Scientist: The target is the ribosomal silencing factor RsfS from a Bacteroidota bacterium.

Target sequence: MVNEAENDSRQLVDAVVAAMEDKKGLDILFIDFSGMPNTVARYFVICHGNSNTHVNTLADGVIDGARIKTGFKPWNKEGYENAEWILLDYADVVVHIFQETARRFYNLEELWADMEVTKVESKQ

Starting nanobody sequence: QVQLVETGGGLVQPGGSLRLSCTASGFTSSRIASTWYRQAPGKQRELVAVIIRIGGFTNYTDSVRGRFTISRDNTKNMVYLQMNSLKPEDTAVYYCNVDNSDSWGQGTQVTVSS

Predicted structure:
Amino acid sequence: MVNEAENDSRQLVDAVVAAMEDKKGLDILFIDFSGMPNTVARYFVICHGNSNTHVNTLADGVIDGARIKTGFKPWNKEGYENAEWILLDYADVVVHIFQETARRFYNLEELWADMEVTKVESKQ
Amino acid sequence: QVQLVETGGGLVQPGGSLRLSCTASGFTSSRIASTWYRQAPGKQRELVAVIIRIGGFTNYTDSVRGRFTISRDNTKNMVYLQMNSLKPEDTAVYYCNVDNSDSWGQGTQVTVSS
């Protein structure tokens, strides 16, 4: 049974993905952890950019796009200093924007390959 | 804001071992990853090891792989770095970090010399 909070989190995921697409985020995907007990988040949304400038643009675009479409703001954001990995924490939804080398080092999406993973086709 | 305190550094002979500890306190979002970095004099701070909270995945920079082990005790909110087979080139100030925070502790000095 989907409750009100789960619907809000999925709407946030959709807004984040749209913003990543708008800012040309690479290899966009999200992971649904609903099948895993004791997780710290319901969704991860992940993409990468091709430079620190692109990663910053993606992060700003996500914050703006999610606020416009859902009214939600991140309660925490980290990693802006060198933009190798920016983390935007929306509680149930955590957004990860990497440069590609950092993405491969942290390996977040491969750890959960048997979870429900949705890969988003590139718009270009 | 998260507060990070690193302990366990010291002076050790080559081939020796040390165990570093990291305590995170205050309001924190340590939900994703804990990391160790190090900075040698005149060098840039470099990533040493990471542990991902969910699933416990670890990764290491090549120069320490097989010698260092990162671990986490979730009940104590502690992160450790076990350093074995220490070499002079491991001499540095070691820093921990959580969730790629822009906040840093004071670090702990590790010196490996004969």
């Amino acid at each position: 049974m989907v409750n009100e909070a789960e619907n809000d989190s999925r709407q946030l995921v959709d807004a984040v993905v749209a913003a990543m697409e708008d800012k040309k985020g690479l290899d966009i995907l999200f992971i649904d952890f609903s099948g895993m007990p004791n997780t710290v988040a319901r969704y991860f949304v992940i993409c990468h950019g091709n430079s620190n400038t692109h990663v910053n643009t993606l992060a700003d675009g996500v914050i703006d796009g999610a606020r416009i479409k859902t009214g939600f703001k991140p309660w925490n954001k980290e990693g802006y200093e060198n933009a190798e990995w920016i983390l935007l924490d929306y509680a149930d939804v955590v957004v990860h924007i990497f440069q590609e080398t950092a993405r491969r080092f942290y390996n977040l999406e491969e750890l959960w390959a048997d979870m429900e993973v949705t890969k988003v086709e590139s718009k270009q | 804001q998260v507060q990070l305190v690193e302990t366990g550094g010291g002076l050790v002979q080559p081939g020796g071992s040390l165990r570093l500890s990291c305590t995170a306190s205050g309001f924190t979002s340590s939900r994703i990853a804990s990391t160790w970095y190090r900075q040698a004099p005149g060098k840039q701070r470099e990533l040493v090891a990471v542990i991902i909270r969910i699933g416990g995945f670890t990764n290491y920079t090549d120069s320490v792989r097989g010698r260092f082990t990162i671990s986490r005790d979730n009940t104590k909110n502690m992160v450790y770095l076990q350093m074995n087979s220490l070499k002079p080139e491991d001499t540095a100030v070691y820093y921990c970090n959580v969730d790629n925070s822009d906040s840093w502790g004071q670090g702990t000095q590790v010196t490996v010399s004969s």

Colleague: All structures and binding outcomes here come from predictions of the interface, and no experiment supports them.

Scientist: Numbering straight along each chain, does the binder's S29W variant retain less affinity than the starting design?

Colleague: No, its predicted affinity is about the same. Neither serine nor tryptophan makes a lasting contact with the target from this CDR1 position, so the starting design stays.

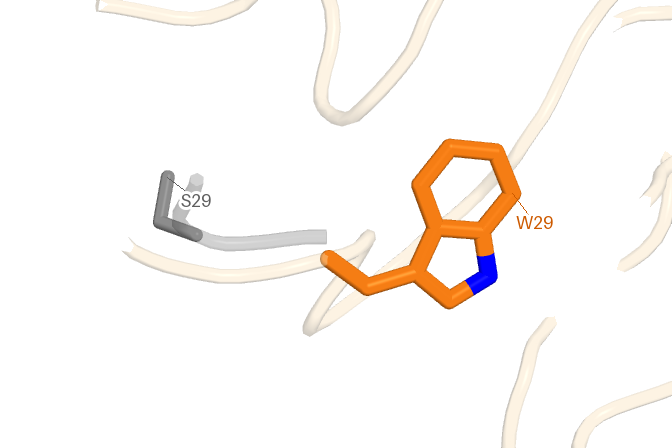
S29W with the old binder overlaid on the new pose, old side chain gray and new orange; target residues, blue in close-ups, are too distant to appear. In every panel, a dashed line is a polar contact in that particular model; some don't hold up in repeat predictions, and the text doesn't count them.

Scientist: Is I52F, in CDR2, bad news for binding?

Colleague: No, the prediction is good news. Isoleucine touches the target's L108 and L111, and phenylalanine also reaches Y106 and W112. Some contacts come and go elsewhere, but the ring probably fills this hydrophobic patch better. This variant becomes the current lead.

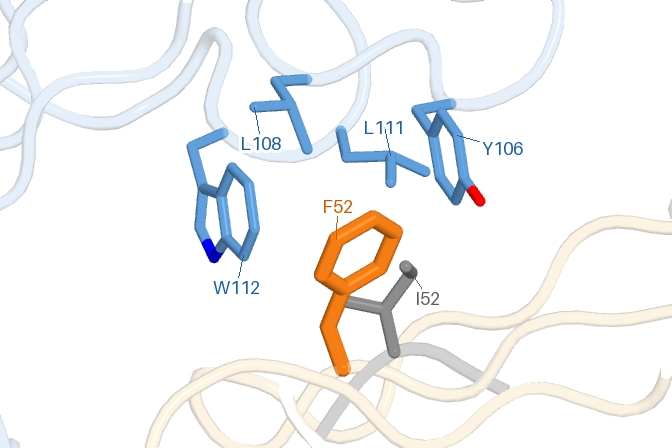
I52F beside the target's Y106, L108, L111 and W112.

Scientist: Will the target be bound less tightly after F52Y?

Colleague: Yes, less tightly in the prediction, and no reliable pose emerges. Tyrosine adds only a hydroxyl, which may be costly to bury among the target's leucines and aromatic rings. F52 stays.

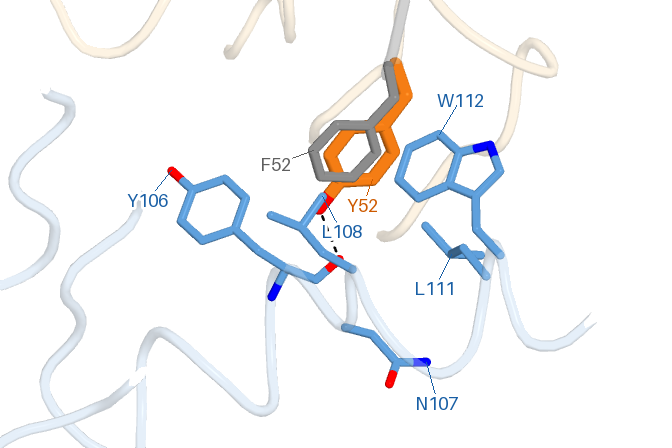
F52Y with the target's Y106, N107, L108, L111 and W112.

Scientist: Does the I54R variant, also in CDR2, retain less affinity than the current lead?

Colleague: Yes, it is predicted to retain far less. I54 lies against the target's F33, M36, T39, V40, F44 and W112, and its backbone hydrogen-bonds to W112. With arginine the binder cannot be placed confidently, perhaps because a charge fits poorly in the largely nonpolar pocket it faces in this lead.

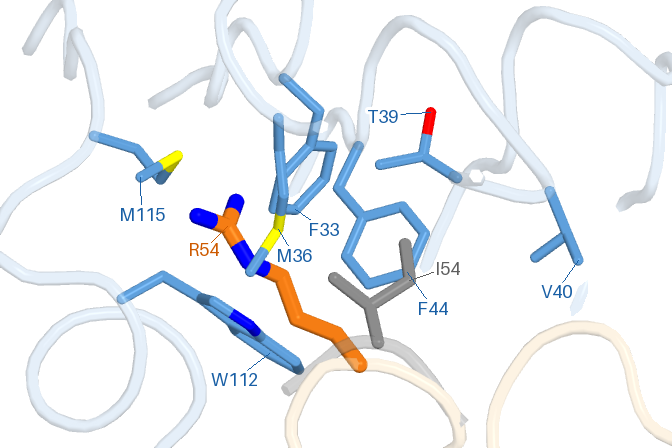
I54R overlaid on the earlier pose, among target residues including F33, M36, F44 and W112.

Scientist: Is R31V, in CDR1, bad news for the binder?

Colleague: Yes, very bad news for predicted binding. R31 forms a salt bridge with the target's D89 and hydrogen-bonds to the backbone of its V40 and A91. Valine's short, nonpolar side chain can do neither, and the pose becomes uncertain.

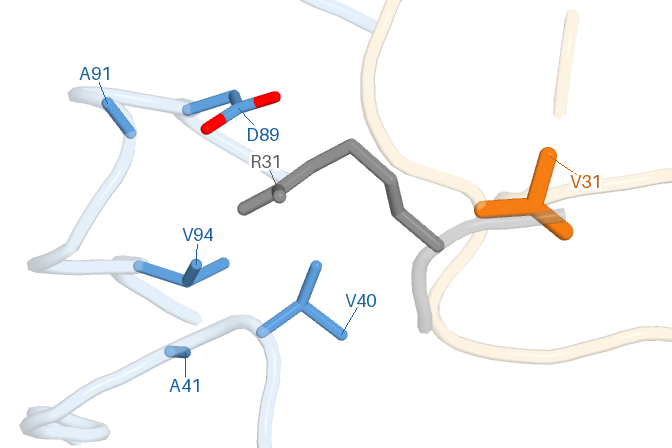
R31V near the target's V40, D89 and A91.

Scientist: Will R31Y loosen the hold on the target?

Colleague: Yes, the modelled hold is much looser, with no dependable pose. Tyrosine can donate a hydrogen bond, but its rigid, neutral ring presumably cannot stand in for arginine opposite the target's D89.

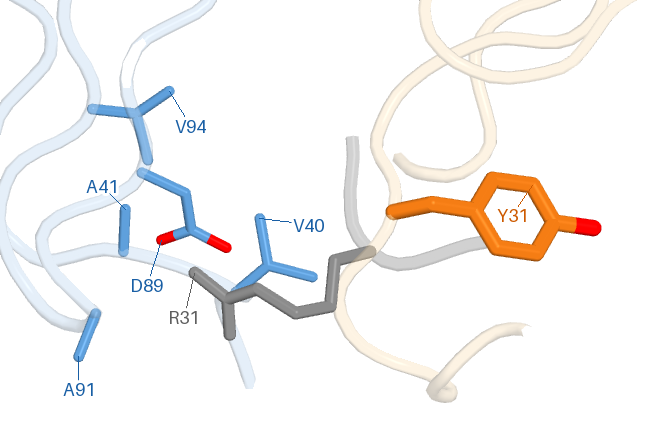
R31Y alongside the target's V40, D89 and A91.

Scientist: Does the I54T variant keep less affinity than the current lead?

Colleague: Yes, its computed affinity is far lower, and its placement is unresolved. Threonine branches like isoleucine but is smaller and polar, so it probably gives up hydrophobic packing around the target's F33, M36 and F44. I54 stays.

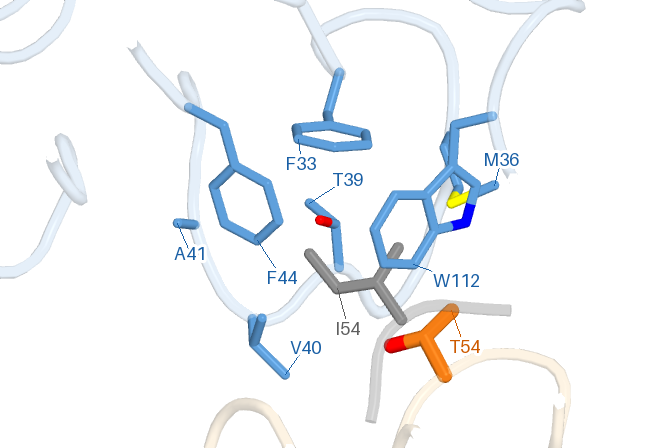
I54T among the target's F33, M36, V40, F44 and W112.

Scientist: Does R31Q spell trouble for binding?

Colleague: Yes, predicted binding falls sharply, and again no pose can be trusted. Glutamine can form hydrogen bonds but is shorter and uncharged, which suggests that polarity alone is not enough near the target's D89. The binder keeps R31.

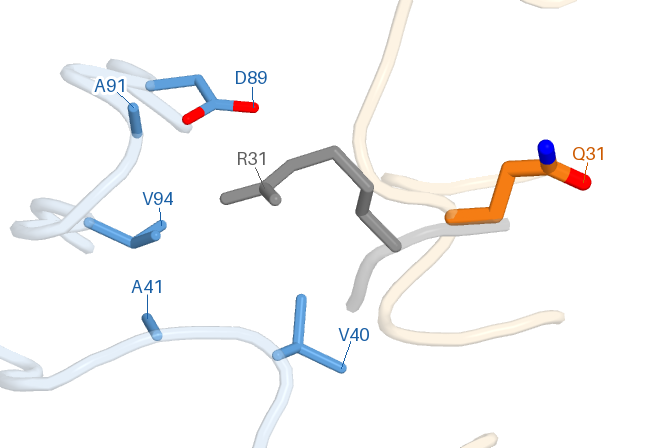
R31Q with the target's V40, A41, D89, A91 and V94.

Scientist: Will the target be bound less tightly after S101H, in CDR3?

Colleague: No, about equally tightly in the model. Serine only grazes the target's E78, whereas histidine rests against it and forms a hydrogen bond. The added contact brings no clear benefit, possibly because it displaces equally good bonds to water. S101 stays.

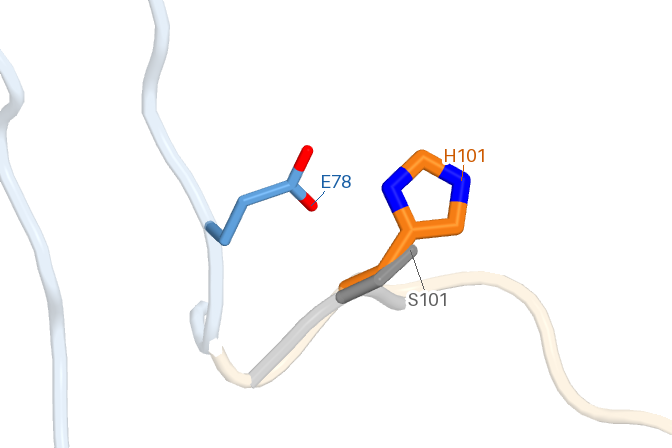
S101H next to the target's E78.

Scientist: Does the neighbouring mutation N100T leave less affinity than the current lead has?

Colleague: No, it is predicted to give more. Both residues hydrogen-bond to the target's backbone at G79 and W85 and lie against W85, but threonine also packs against E78 and G79. Its branched shape may fit more snugly. Among other shifts, the binder's T35 gains a hydrogen bond to target Y106, while its F52 loses touch with target W112. N100T is carried forward.

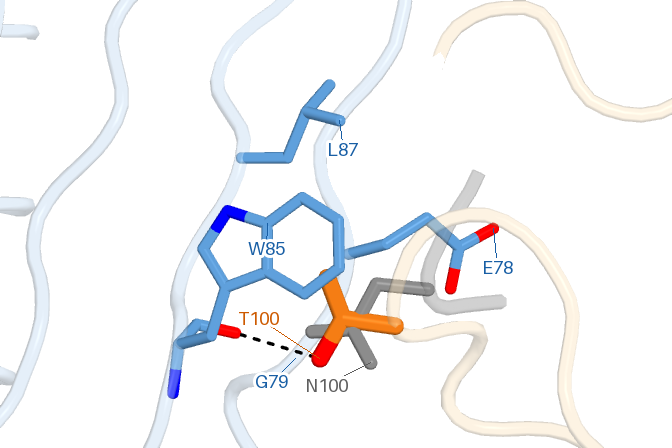
N100T beside the target's E78, G79, W85 and L87.

Scientist: Is R31M bad news on this new background?

Colleague: Yes, it is bad news for predicted binding. Arginine's salt bridge to target D89 and hydrogen bond to target V40 disappear, and methionine finds no stable contact. Length and flexibility apparently cannot replace the charged tip, so R31 stays.

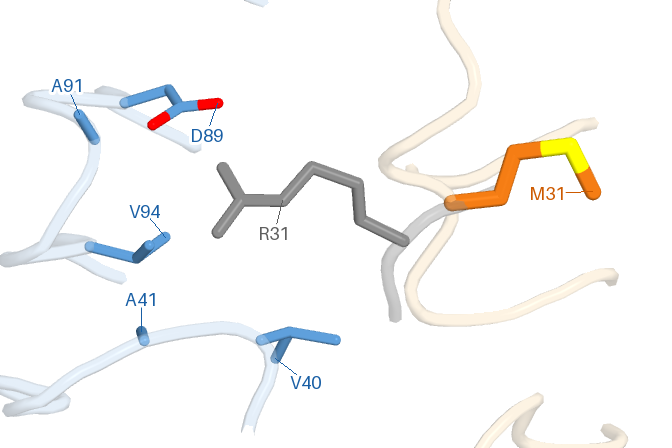
R31M near the target's V40, D89 and V94.

Scientist: Will V50Y, in CDR2, weaken the grip on the target?

Colleague: Yes, the expected grip is far weaker. Valine sits against the target's F105 and Y106, and the tyrosine variant has no convincing pose. There is probably too little room for another ring.

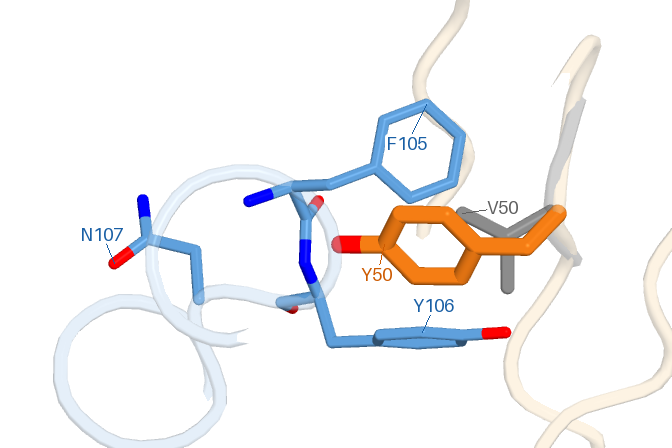
V50Y overlaid on the earlier pose, with the target's F105, Y106 and N107.

Scientist: With N100T in place, does an I54R variant retain less affinity than the current lead?

Colleague: No, this time it is predicted to hold more. In this lead, I54 touches only the target's W112, so there is little packing to lose. Arginine keeps that contact, lies along target L111, hydrogen-bonds to its backbone and forms a salt bridge with target D114. The changed surroundings of position 54 may explain the reversal. This variant becomes the current lead.

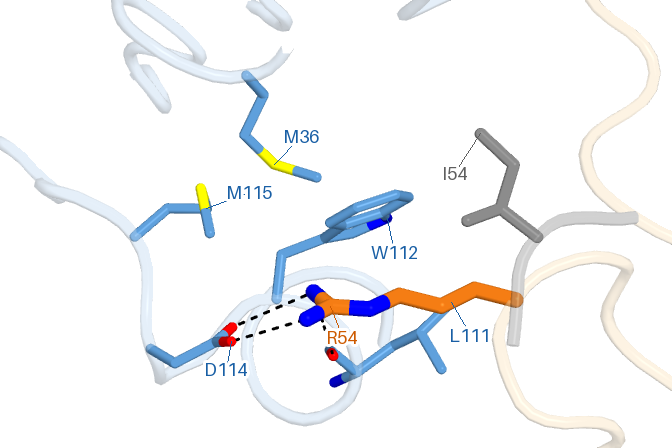
I54R with the target's M36, L111, W112, D114 and M115.

Scientist: Is T100S bad news for binding?

Colleague: No, the prediction is neither good nor bad. Serine keeps the hydrogen bonds to the target's G79 and W85 and the contact with W85, but loses the packing against E78 and G79. That packing alone is therefore unlikely to explain threonine's advantage over asparagine. T100 stays.

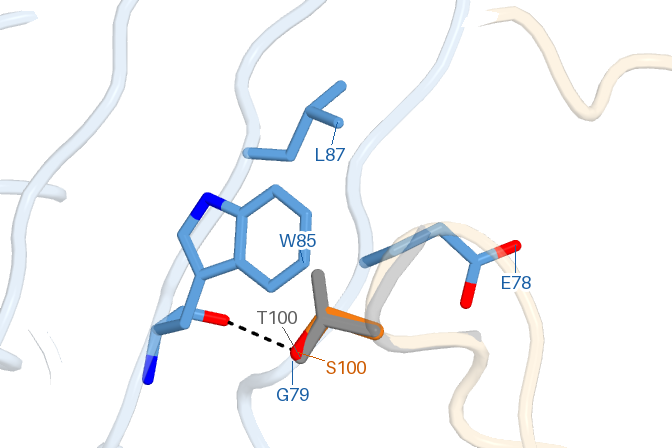
T100S alongside the target's E78, G79, W85 and L87.

Scientist: Will the target be held less tightly after F52W?

Colleague: Yes, far less tightly in the prediction. Tryptophan keeps the contacts with the target's Y106, L108 and L111, adds N107 and hydrogen-bonds to the Y106 backbone. However, the binder's R54 loses its hydrogen bond to target L111. The larger ring may disturb the local fit, though the contacts hardly explain so large a drop.

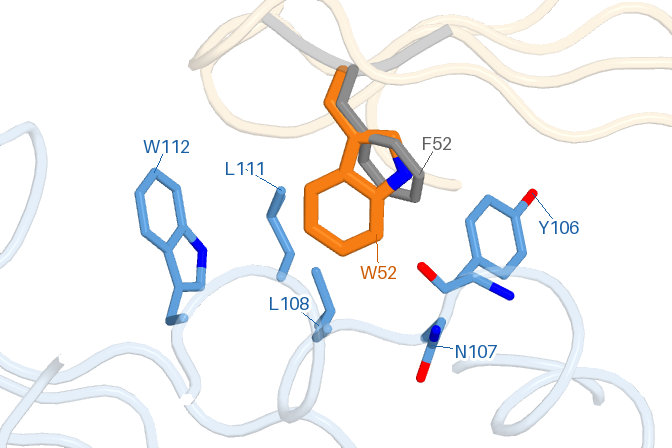
F52W among the target's Y106, N107, L108, L111 and W112.

Scientist: Does the R53V variant, in CDR2, have less affinity than the current lead?

Colleague: No, its computed affinity is higher. Neither residue touches the target consistently, and the only new contact is between binder T100 and target L87. The contacts offer no clear explanation, so the effect may be indirect. R53V joins the current lead.

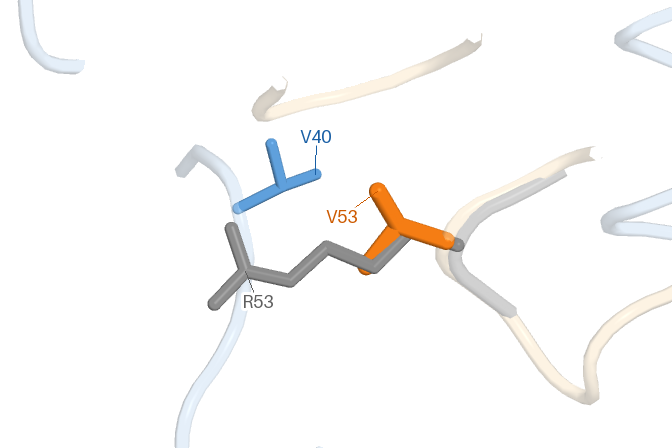
R53V with the target's V40.

Scientist: Does V50A bode ill for binding?

Colleague: No, predicted binding is about the same. Alanine still touches the target's F105 and Y106, and the binder's I32 picks up contacts with target H96 and L108. The position seems to tolerate a smaller side chain much better than a bulky one. V50 stays.

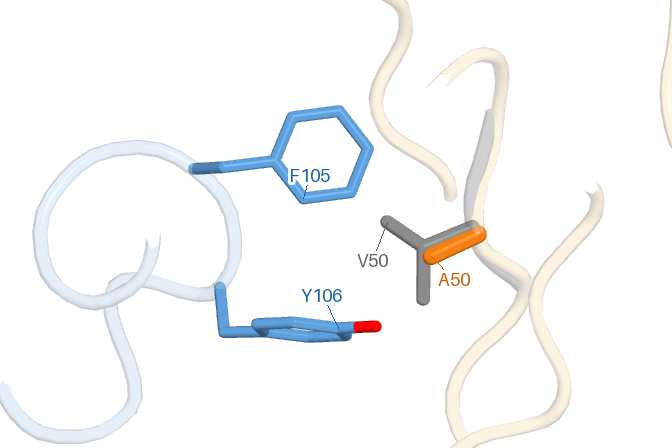
V50A beside the target's F105 and Y106.

Scientist: Will the target be bound less tightly after D102K, in CDR3?

Colleague: Yes, much less tightly in the model. D102 lies near the target's E78 and E81, so reversing its charge might look helpful. But aspartate also hydrogen-bonds to the target's backbone at G79, Y80 and E81 and packs against E78 and G79. Lysine keeps only the bond from its own backbone to E78. The fit to that loop probably outweighs the repulsion, and D102 stays.

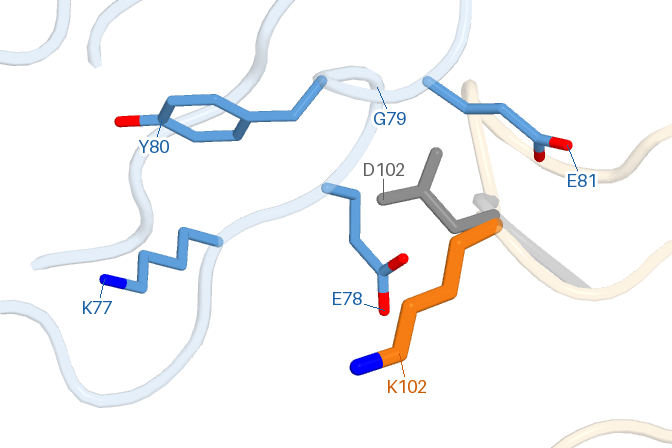
D102K near the target's K77, E78, G79, Y80 and E81.

Scientist: Does the R54L variant retain less affinity than the current lead?

Colleague: Yes, it is expected to retain less. Leucine touches the target's M36 and W112 but gives up the salt bridge to D114 and the hydrogen bond to L111. Nonpolar packing apparently does not repay those losses, so R54 stays.

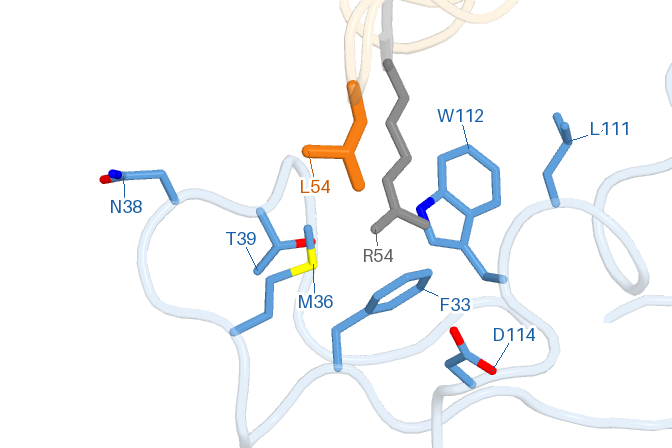
R54L among target residues including M36, L111, W112 and D114.

Scientist: Which design comes out best overall?

Colleague: The one carrying I52F, R53V, I54R and N100T. It is predicted to bind far better than the starting design, and its interface is modelled with confidence.

Final sequence: QVQLVETGGGLVQPGGSLRLSCTASGFTSSRIASTWYRQAPGKQRELVAVIFVRGGFTNYTDSVRGRFTISRDNTKNMVYLQMNSLKPEDTAVYYCNVDTSDSWGQGTQVTVSS

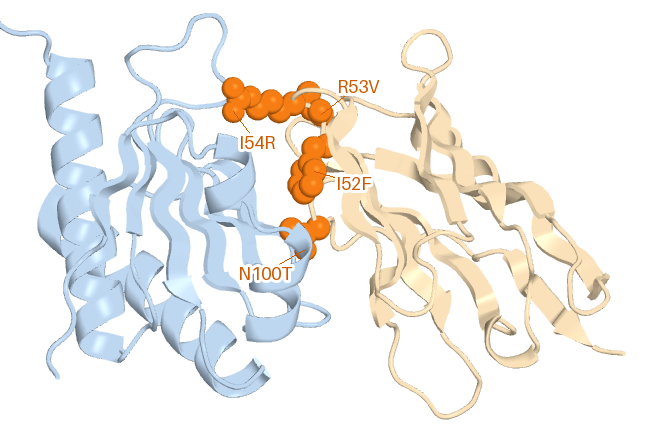
The whole final complex, with the target pale blue, the binder pale orange and side chains that differ from the start as orange spheres.

Scientist: What does this target want from a binder?

Colleague: The predictions favor well-sized nonpolar side chains against the target's F105, Y106, L108 and L111. That means phenylalanine at binder position 52 and a small residue, valine or alanine, at 50. The binder's I32, T35, L47 and F57 also line the interface, though no variant tests them.

Around that core, they favor precise polar contacts: arginine at 31 for target D89, threonine or serine at 100 for the target's backbone at G79 and W85, and aspartate at 102 for its loop from G79 to E81. Once the binder has T100, they prefer arginine at 54, reaching target D114. Valine at 53 is favored over arginine without any steady contact of its own.

They argue against replacing the binder's R31, putting tyrosine at 50, enlarging F52 to tyrosine or tryptophan, or switching D102 to lysine because of nearby charges. They also disfavor a polar or charged side chain at 54 while that position sits in the target's hydrophobic pocket.